Mutating a nanobody against a Sinorhizobium DUF6973 protein

The target was a DUF6973 domain-containing protein from Sinorhizobium, possibly a single domain of it.

Target sequence: MSEYLRNQIVQKMLGEPKQSPARMPPARQAADTQPSSGSGPLGAAEVDAANALGAAYYQYPGYFKKGQGGLAGYQREKLAAEFGWSPAGMGKYEAALRAGPLNGLAAWGDSRTASAVAPELNVPECAPGNGYARANKRPHNDCRDAFRHAYWSALMAQRDEEDAAMLGDAYERSSKGPYAEVYMDLYNNRVGRRIGSANKDASGEQIFDLVADELEKRRLITSPFQALKR

Starting nanobody: QVQLQESGGGLVQPGGSLRLSCAASGSTSSLLLMGWYRQPPGKQREWVATIRSNDKAHYADSVKGRFAISRDNAKNTVYLQMNDLKPEDTAVYYCNALTRRGRSWGQGTQVTVSS

Computed backbone of the complex, before any changes:
């Protein structure tokens, strides 16, 4: 397979634009070196994961029919042995493959987008006192994490709401978190899916604004304590 | 990626006004938010104002009512109108853009408020 074709498939799968942005020097100011690698093309691990999804889909097409129950134990063991997938992650790989390898990889790209955006979100609802950026803190069970789940789910649901639900559920089941945390995530995923499925032609910017509006209207669960009261 | 270029800083007396500009170039169709941060001398960088692609704006409490953020989509430029400036507003002001891949920063412009 030519490197040009592989690169186009991978970029499409992760939702990155075509080679429109030139390689730009990062802005340099009081913050350290801006991470040019954080905004660059796919890393080797992402390429390897994409190739593994494609190989599994090709070699075992009967394993991933939609509408069937999950994989049998021996099927999971075969995939784990052949592709080096962990038992903890198997549900995520299975869900990606049932969506189809291109849609599964697009969902991973959506996850990367949501994870890059949510920590940098500075809106009043996420920042008591309105005046800070919290460097190095990744969102967990808070306002920004609520946004991350809803935004990810909305982007996936623009393509297919059933796939978005299947993928979101697989991620939450694999986390083994406490009930309140799982409930919070599933609730926010559902809000996001409704937004995405209702706005299939909206740009990523418009989806961002719609999810941010739900946050401002207090229609997302922004802590596990809120989940316990519901 | 997005490249950001600030301008409009300078020296001003207390009570005065300045207008900062930030021109964005590159892949500007992926912009989710633009905004301003500042770093006062000897202090950590702090958020000032944000504007979304739908023109909804948010401000830090310390600048509410004195600063106004706006944008010109045709020029991909964001402005920060700073009125009733105080010595506490002295800082390097940085433009910031949030894209789907994370943040990009400008190089900064110095604002000094002193008599």
């Amino acid at each position: 397979m030519s490197e040009y074709l592989r690169n186009q498939i991978v970029q499409k799968m992760l939702g990155e634009p075509k080679q429109s942005p030139a390689r730009m020097p990062p802005a340099r100011q009081a913050a350290d070196t801006q991470p040019s690698s954080g905004s660059g093309p796919l890393g080797a691990a992402e390429v390897d994961a994409a190739n593994a999804l494609g190989a599994a889909y090709y070699q075992y097409p009967g394993y991933f029919k939609k509408g069937q129950g999950g994989l049998a134990g021996y099927q999971r063991e075969k995939l784990a042995a052949e592709f080096g997938w962990s038992p903890a992650g198997m549900g995520k790989y299975e869900a990606a493959l049932r969506a189809g390898p291109l849609n599964g990889l697009a969902a991973w790209g959506d996850s990367r987008t949501a994870s890059a955006v949510a920590p940098e979100l500075n809106v009043p609802e996420c920042a008591p006192g309105n005046g800070y950026a919290r460097a190095n803190k990744r969102p967990h069970n808070d306002c920004r994490d609520a946004f991350r789940h809803a935004y990810w789910s909305a982007l996936m649901a623009q393509r297919d709401e059933e796939d978005a639900a299947m993928l979101g559920d697989a991620y939450e089941r694999s986390s083994k978190g406490p009930y309140a945390e799982v409930y919070m995530d599933l609730y926010n995923n559902r809000v996001g899916r409704r937004i995405g499925s209702a706005n299939k032609d909206a740009s990523g910017e418009q989806i961002f604004d719609l999810v941010a509006d739900e946050l401002e209207k207090r229609r997302l669960i922004t802590s596990p304590f809120q989940a316990l009261k519901r | 990626q997005v490249q950001l270029q600030e301008s409009g800083g300078g020296l001003v007396q207390p009570g005065g006004s300045l207008r900062l500009s930030c021109a964005a170039s590159g892949s500007t169709s992926s912009l989710l938010l633009m905004g301003w941060y500042r770093q006062p001398p000897g202090k950590q960088r702090e958020w000032v104002a944000t504007i979304r692609s739908n023109d909804k704006a948010h401000y830090a409490d310390s600048v509410k009512g004195r600063f106004a953020i706006s944008r010109d989509n045709a020029k991909n430029t964001v402005y920060l109108q700073m009125n009733d400036l105080k010595p506490e507003d002295t800082a390097v002001y940085y433009c910031n853009a949030l894209t789907r891949r994370g943040r990009s920063w400008g190089q900064g412009t110095q604002v000094t408020v002193s008599s």

The site included two helical stretches of the target, T113 to E120 and G204 to E216, along with nearby loops, one carrying N122 and P124. Numbering runs sequentially along each chain, without an antibody scheme, and all mutations were in the nanobody. Every structure and binding outcome here was predicted, and none was measured.

Trial 1. S53D, in CDR2, was predicted to diminish binding sharply. The serine had hydrogen-bonded to target D209, whereas the variant had no reliable pose. Facing one carboxylate with another probably turned that attraction into repulsion.

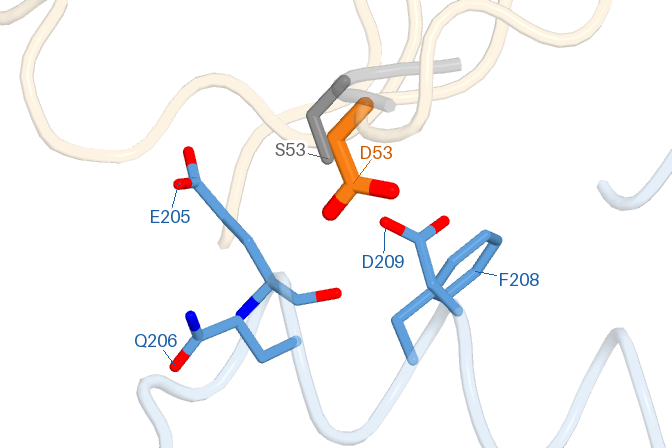
S53D overlaid on the earlier pose near target E205 and D209, with the old side chain gray, the new one orange and target residues blue. In every panel, a dashed line is a polar contact in that particular model; the discussion ignores those that don't recur across predictions.

Trial 2. T50P, N54F, Y59N and R101S together were inferior by the score. Nanobody N54 had rested against target D209 and R101 against target S39, while T50 only grazed the target and Y59 made no lasting contact. The variant could not be placed confidently. Proline may have strained the strand entering CDR2, but no single cause stood out.

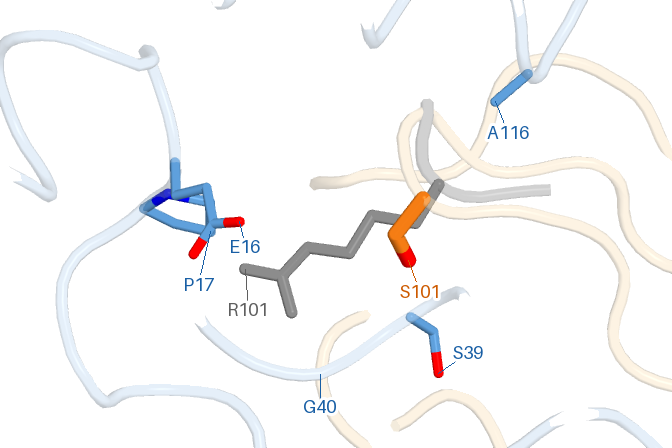
R101S overlaid on the earlier pose near target S39 and G40.

Trial 3. The pair L33F and R100Q was predicted to be deleterious. L33 in CDR1 had packed against target F208, and R100 in CDR3 against target T113. With the new pose uncertain, either the bulkier ring or the loss of the long, charged arginine could have been responsible.

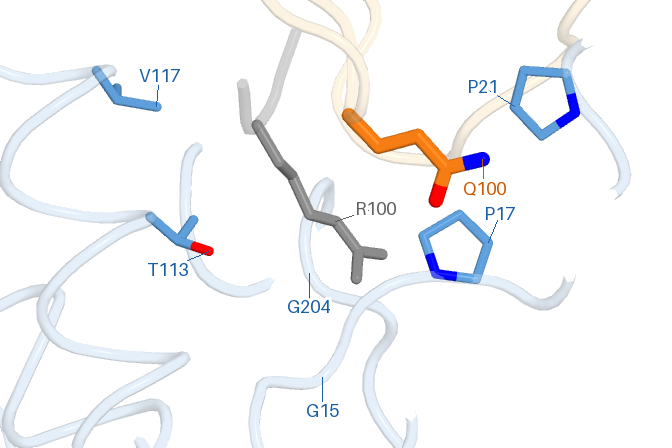
R100Q overlaid on the earlier pose near target T113, V117 and G204.

Trial 4. Combining T28R, R52S, N54V and Y59F gave a far inferior design by the score, with no dependable pose. Nanobody R52 had formed salt bridges with target D209, D213 and E216, which serine cannot do. That seemed the likeliest cost, although N54 had also touched D209. Positions 28 and 59 had lacked steady contacts.

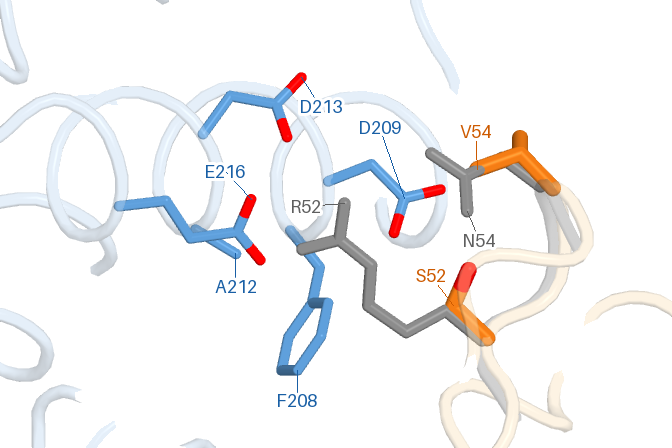
R52S and N54V overlaid on the earlier pose near target D209, D213 and E216.

Trial 5. S27A, L33K, K56G and L98F were predicted to be strongly deleterious. Glycine removed the lysine that had paired with target D213 and E216, while the two leucines had lain against target F208 and E120. S27 had held no steady contact. No convincing pose emerged, leaving the lost salt bridges as one plausible explanation.

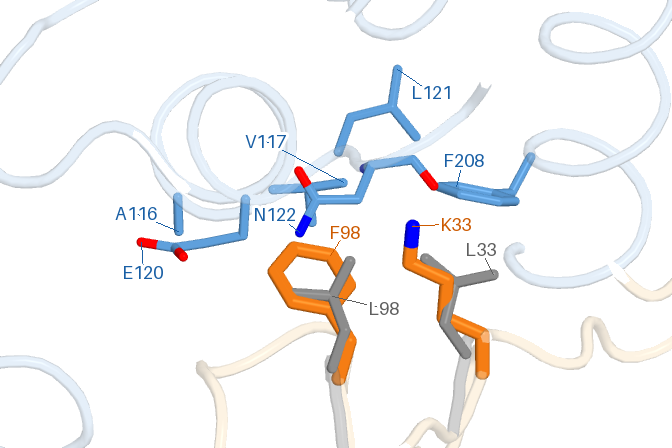
L98F and L33K overlaid on the earlier pose near target E120 and F208.

Trial 6. L31F, L33P, S53D and L98G were predicted to diminish binding, and the pose became uncertain. L31 had only brushed target E205, but the other mutations replaced two packing leucines and put an acid beside target D209 again. The contacts did not explain why the drop was smaller than with S53D alone.

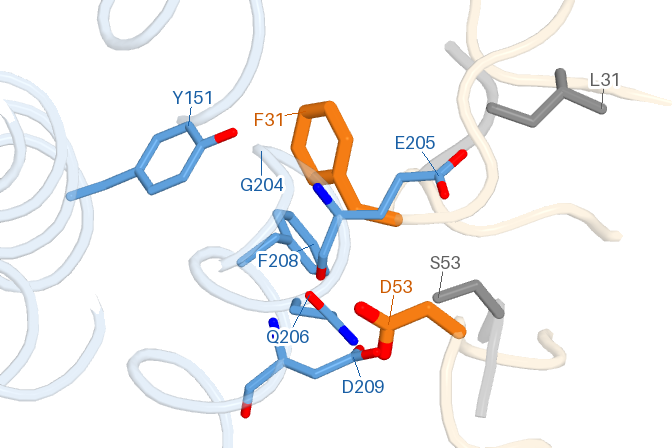
L31F and S53D overlaid on the earlier pose near target E205 and D209.

Trial 7. S53G with R103G was predicted to boost binding. Position 53 gave up its hydrogen bond to target D209, and position 103 in CDR3 its salt bridge to target E120, leaving both glycines barely in contact. The pose shifted, so trimming these side chains may have let the nanobody settle differently. Both mutations entered the running best.

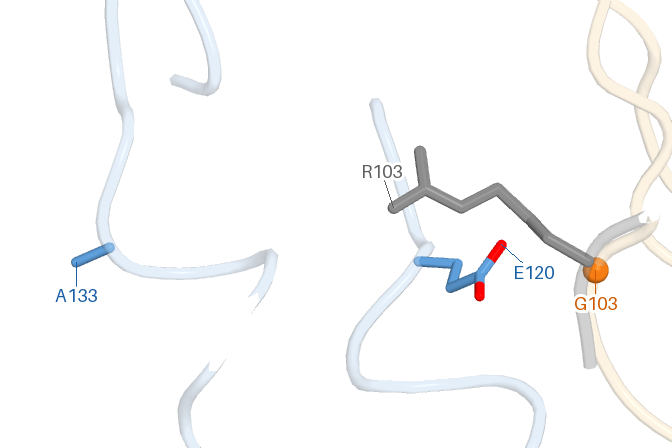
R103G near target E120 and A133.

Trial 8. By the score, L32F, L98W, R100Q and R101D were far inferior to the running best. Nanobody L32 and L98 had both packed against target V117 and F208, R100 had met T113 and G204, and R101 had made only glancing contacts. The variant found no trustworthy pose. Larger rings may have crowded the hydrophobic patch, and losing positive charge may have suited this acidic site poorly.

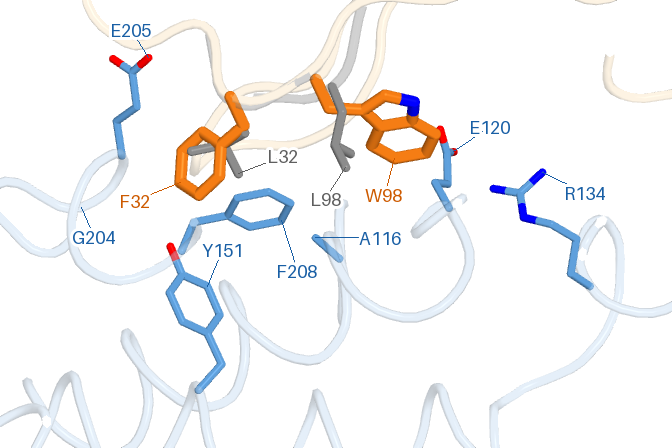
L32F and L98W overlaid on the earlier pose near target E120, E205 and F208.

Trial 9. L33Q was predicted to be beneficial. In the shifted pose, the leucine had hardly reached target N122. Glutamine hydrogen-bonded to the backbone of target E120 and packed against F208, while nanobody R52 gained contact with F208 and a salt bridge to E216. A neutral amide apparently suited this border between polar backbone and an aromatic ring. Q33 joined the running best.

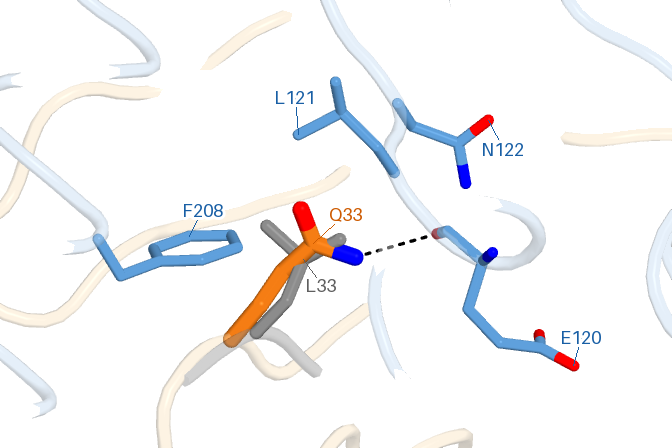
L33Q near target E120, N122 and F208.

Trial 10. G53L, H58F, L98V and G103N were predicted to diminish binding greatly. H58 in CDR2 had packed on target P124 and hydrogen-bonded to E216, a bond phenylalanine cannot make. Valine shortened the side chain lying against target V117, E120 and F208, and both lightly touching glycines grew. Without a credible pose, these effects could not be separated.

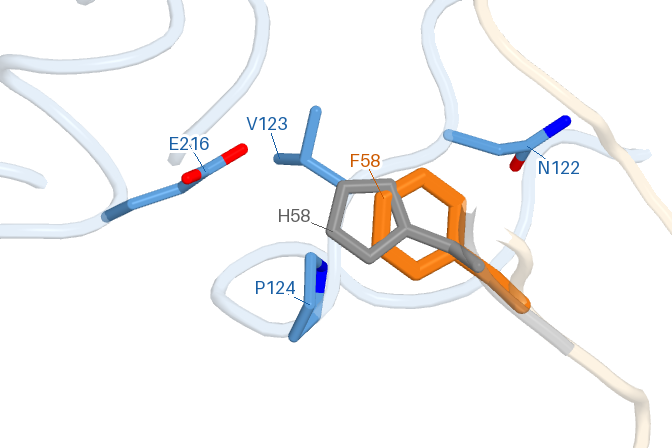
H58F near target P124 and E216.

Trial 11. M34V, N54D, A57T and T99S together were superior by the score and were carried into the running best. Positions 34 and 57 still made no steady contact, and 99 still skimmed target V117. D54 stayed against target D209 but traded a backbone hydrogen bond for a close like charge. Nanobody R100 gained packing on target G204 and E205, while R52 lost packing on F208 and A212, and L98 on F208. These mixed changes did not explain the gain.

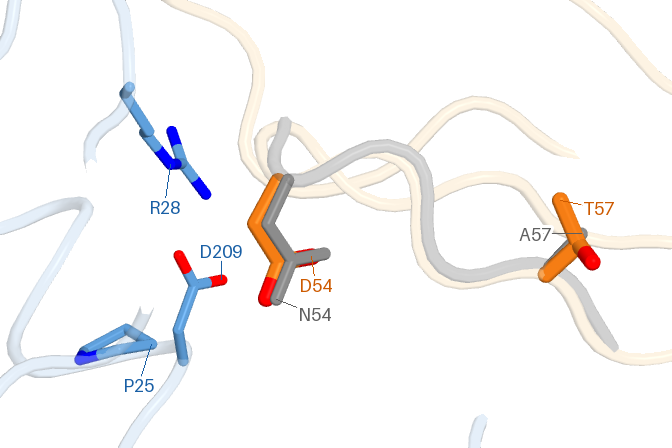
N54D and A57T near target R28 and D209, with the old nanobody overlaid on the new pose.

Trial 12. L31V plus L98Y was predicted to be highly deleterious. Tyrosine kept the leucine's contacts with target V117 and E120 and added a hydrogen bond to the A116 backbone. However, position 31 lost its backbone hydrogen bond with target R28, and nanobody R100 came away from target E205. Accommodating the ring may have disturbed its neighbours, though L31V could also have been the cause.

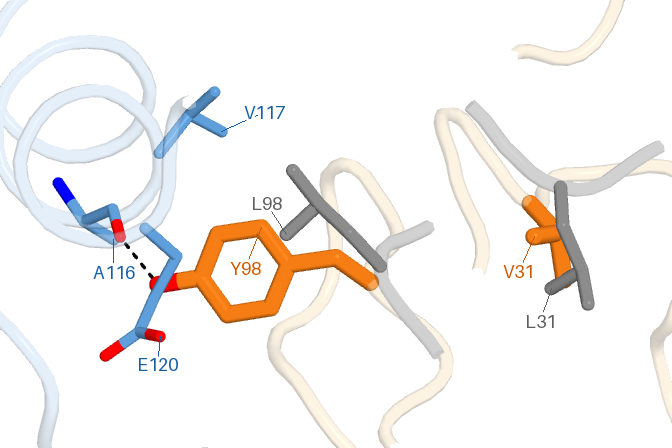
L98Y and L31V near target A116, V117 and E120, with the old nanobody overlaid on the new pose.

Trial 13. Q33E, V34L, D55G and R100G proved far inferior by the score, and no reliable pose was found. Q33, by now hydrogen-bonded to the backbone of target N122, became an acid lacking the amide's donor group. Glycine removed the arginine that had spanned target T113, G204 and E205. Both were plausible costs, whereas positions 34 and 55 had made no lasting contact.

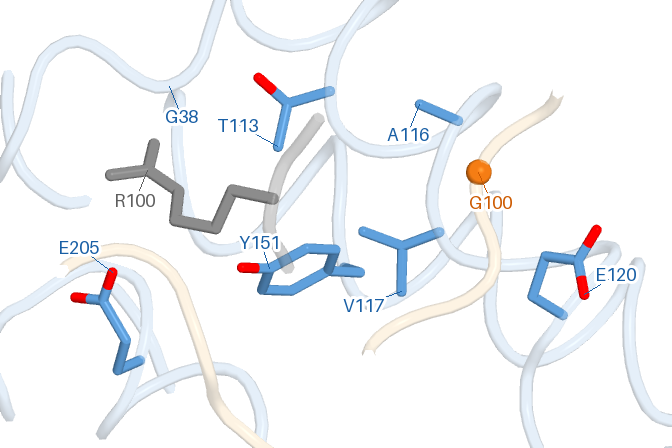
R100G overlaid on the earlier pose near target T113, V117 and E205.

Trial 14. G53L alone was predicted to diminish binding markedly. The glycine had just grazed target R28, whereas leucine packed against target E205, and nanobody L98 regained contact with F208. The added packing did not account for the loss, but a greasy side chain may have shielded the E205 carboxylate from water without offering it a partner.

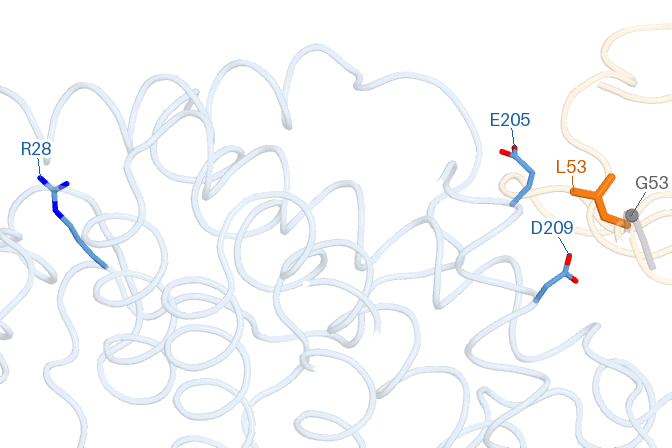
G53L near target R28, E205 and D209.

Trial 15. D54W with K56R was predicted to be very deleterious. Tryptophan removed the like charge beside target D209 but made no steady contact, and arginine bridged only to D213, where lysine had also reached E216. Nanobody R52 lost packing on D209, and R100 on G204 and E205. New contacts from Q33 to the target's E120 backbone and from R52 to A212 apparently did not compensate.

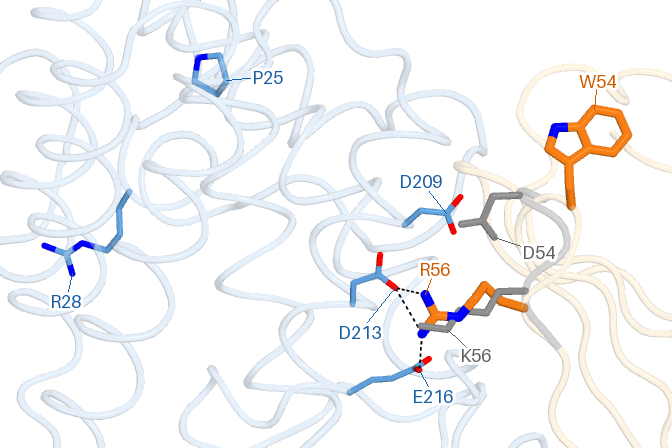
K56R and D54W near target D209, D213 and E216.

Trial 16. G53R and G103Q together were predicted to be neutral, so the running best stood. Unlike the barely touching glycines, R53 formed a salt bridge with target D209 and a hydrogen bond to the E205 backbone, while Q103 packed on target E120 and bonded to the G131 backbone. Q33 also gained a bond to the E120 backbone. But nanobody R52 and D54 lost contacts with D209, including R52's salt bridge, suggesting that one arginine had largely replaced the other.

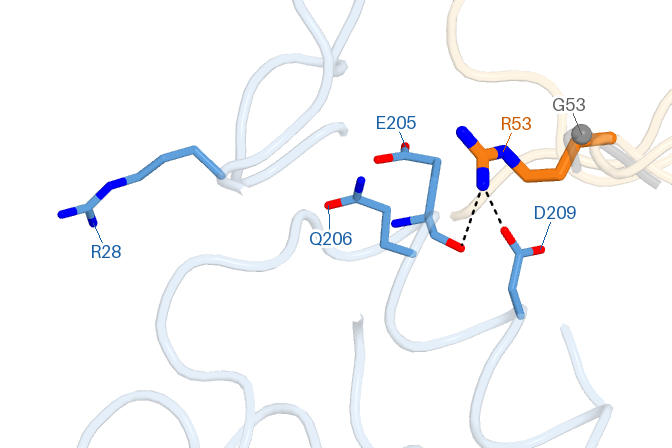
G53R near target E205 and D209.

The best design overall came from trial 11 and carried L33Q, M34V, S53G, N54D, A57T, T99S and R103G. It was far superior to the start by the score, with a moderately confident predicted interface.

Final nanobody: QVQLQESGGGLVQPGGSLRLSCAASGSTSSLLQVGWYRQPPGKQREWVATIRGDDKTHYADSVKGRFAISRDNAKNTVYLQMNDLKPEDTAVYYCNALSRRGGSWGQGTQVTVSS

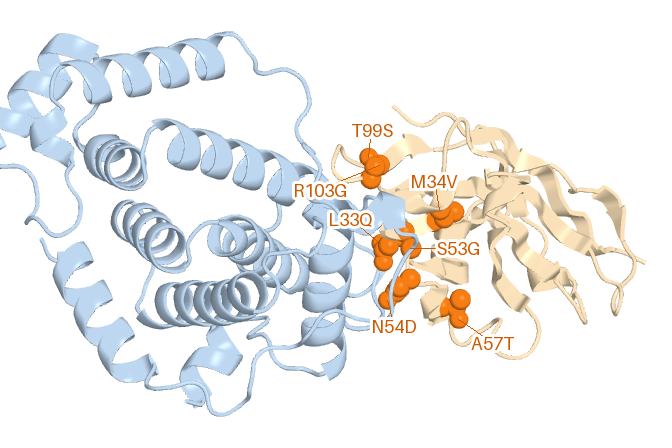
The final complex, with the target pale blue, the nanobody pale orange and side chains that differ from the start as orange spheres.

For this target, the predictions favored positive charge from CDR2, with R52 pairing with target D209 and D213, and K56 with D213 and E216. They favored leucine at nanobody positions 32 and 98 around target V117, and a long arginine at 100 across target T113, G204 and E205. Every variant that replaced one of these five fared worse, though always with other mutations present.

At the target's N122 loop, the models favored a neutral amide at nanobody position 33, the only gain traced to a single mutation. Nanobody Y37 and T50 also hydrogen-bonded to N122, W47 packed against it, and H58 rested on target P124. At the edge, L31 made a backbone hydrogen bond with target R28.

The clearest things to avoid were aspartate and leucine at nanobody position 53. Glycines at 53 and 103 were favored as a pair, and arginine with glutamine did about as well, so size alone did not seem to be the obstacle. Acid was tolerated next door at 54, and extra contacts did not by themselves improve predicted binding.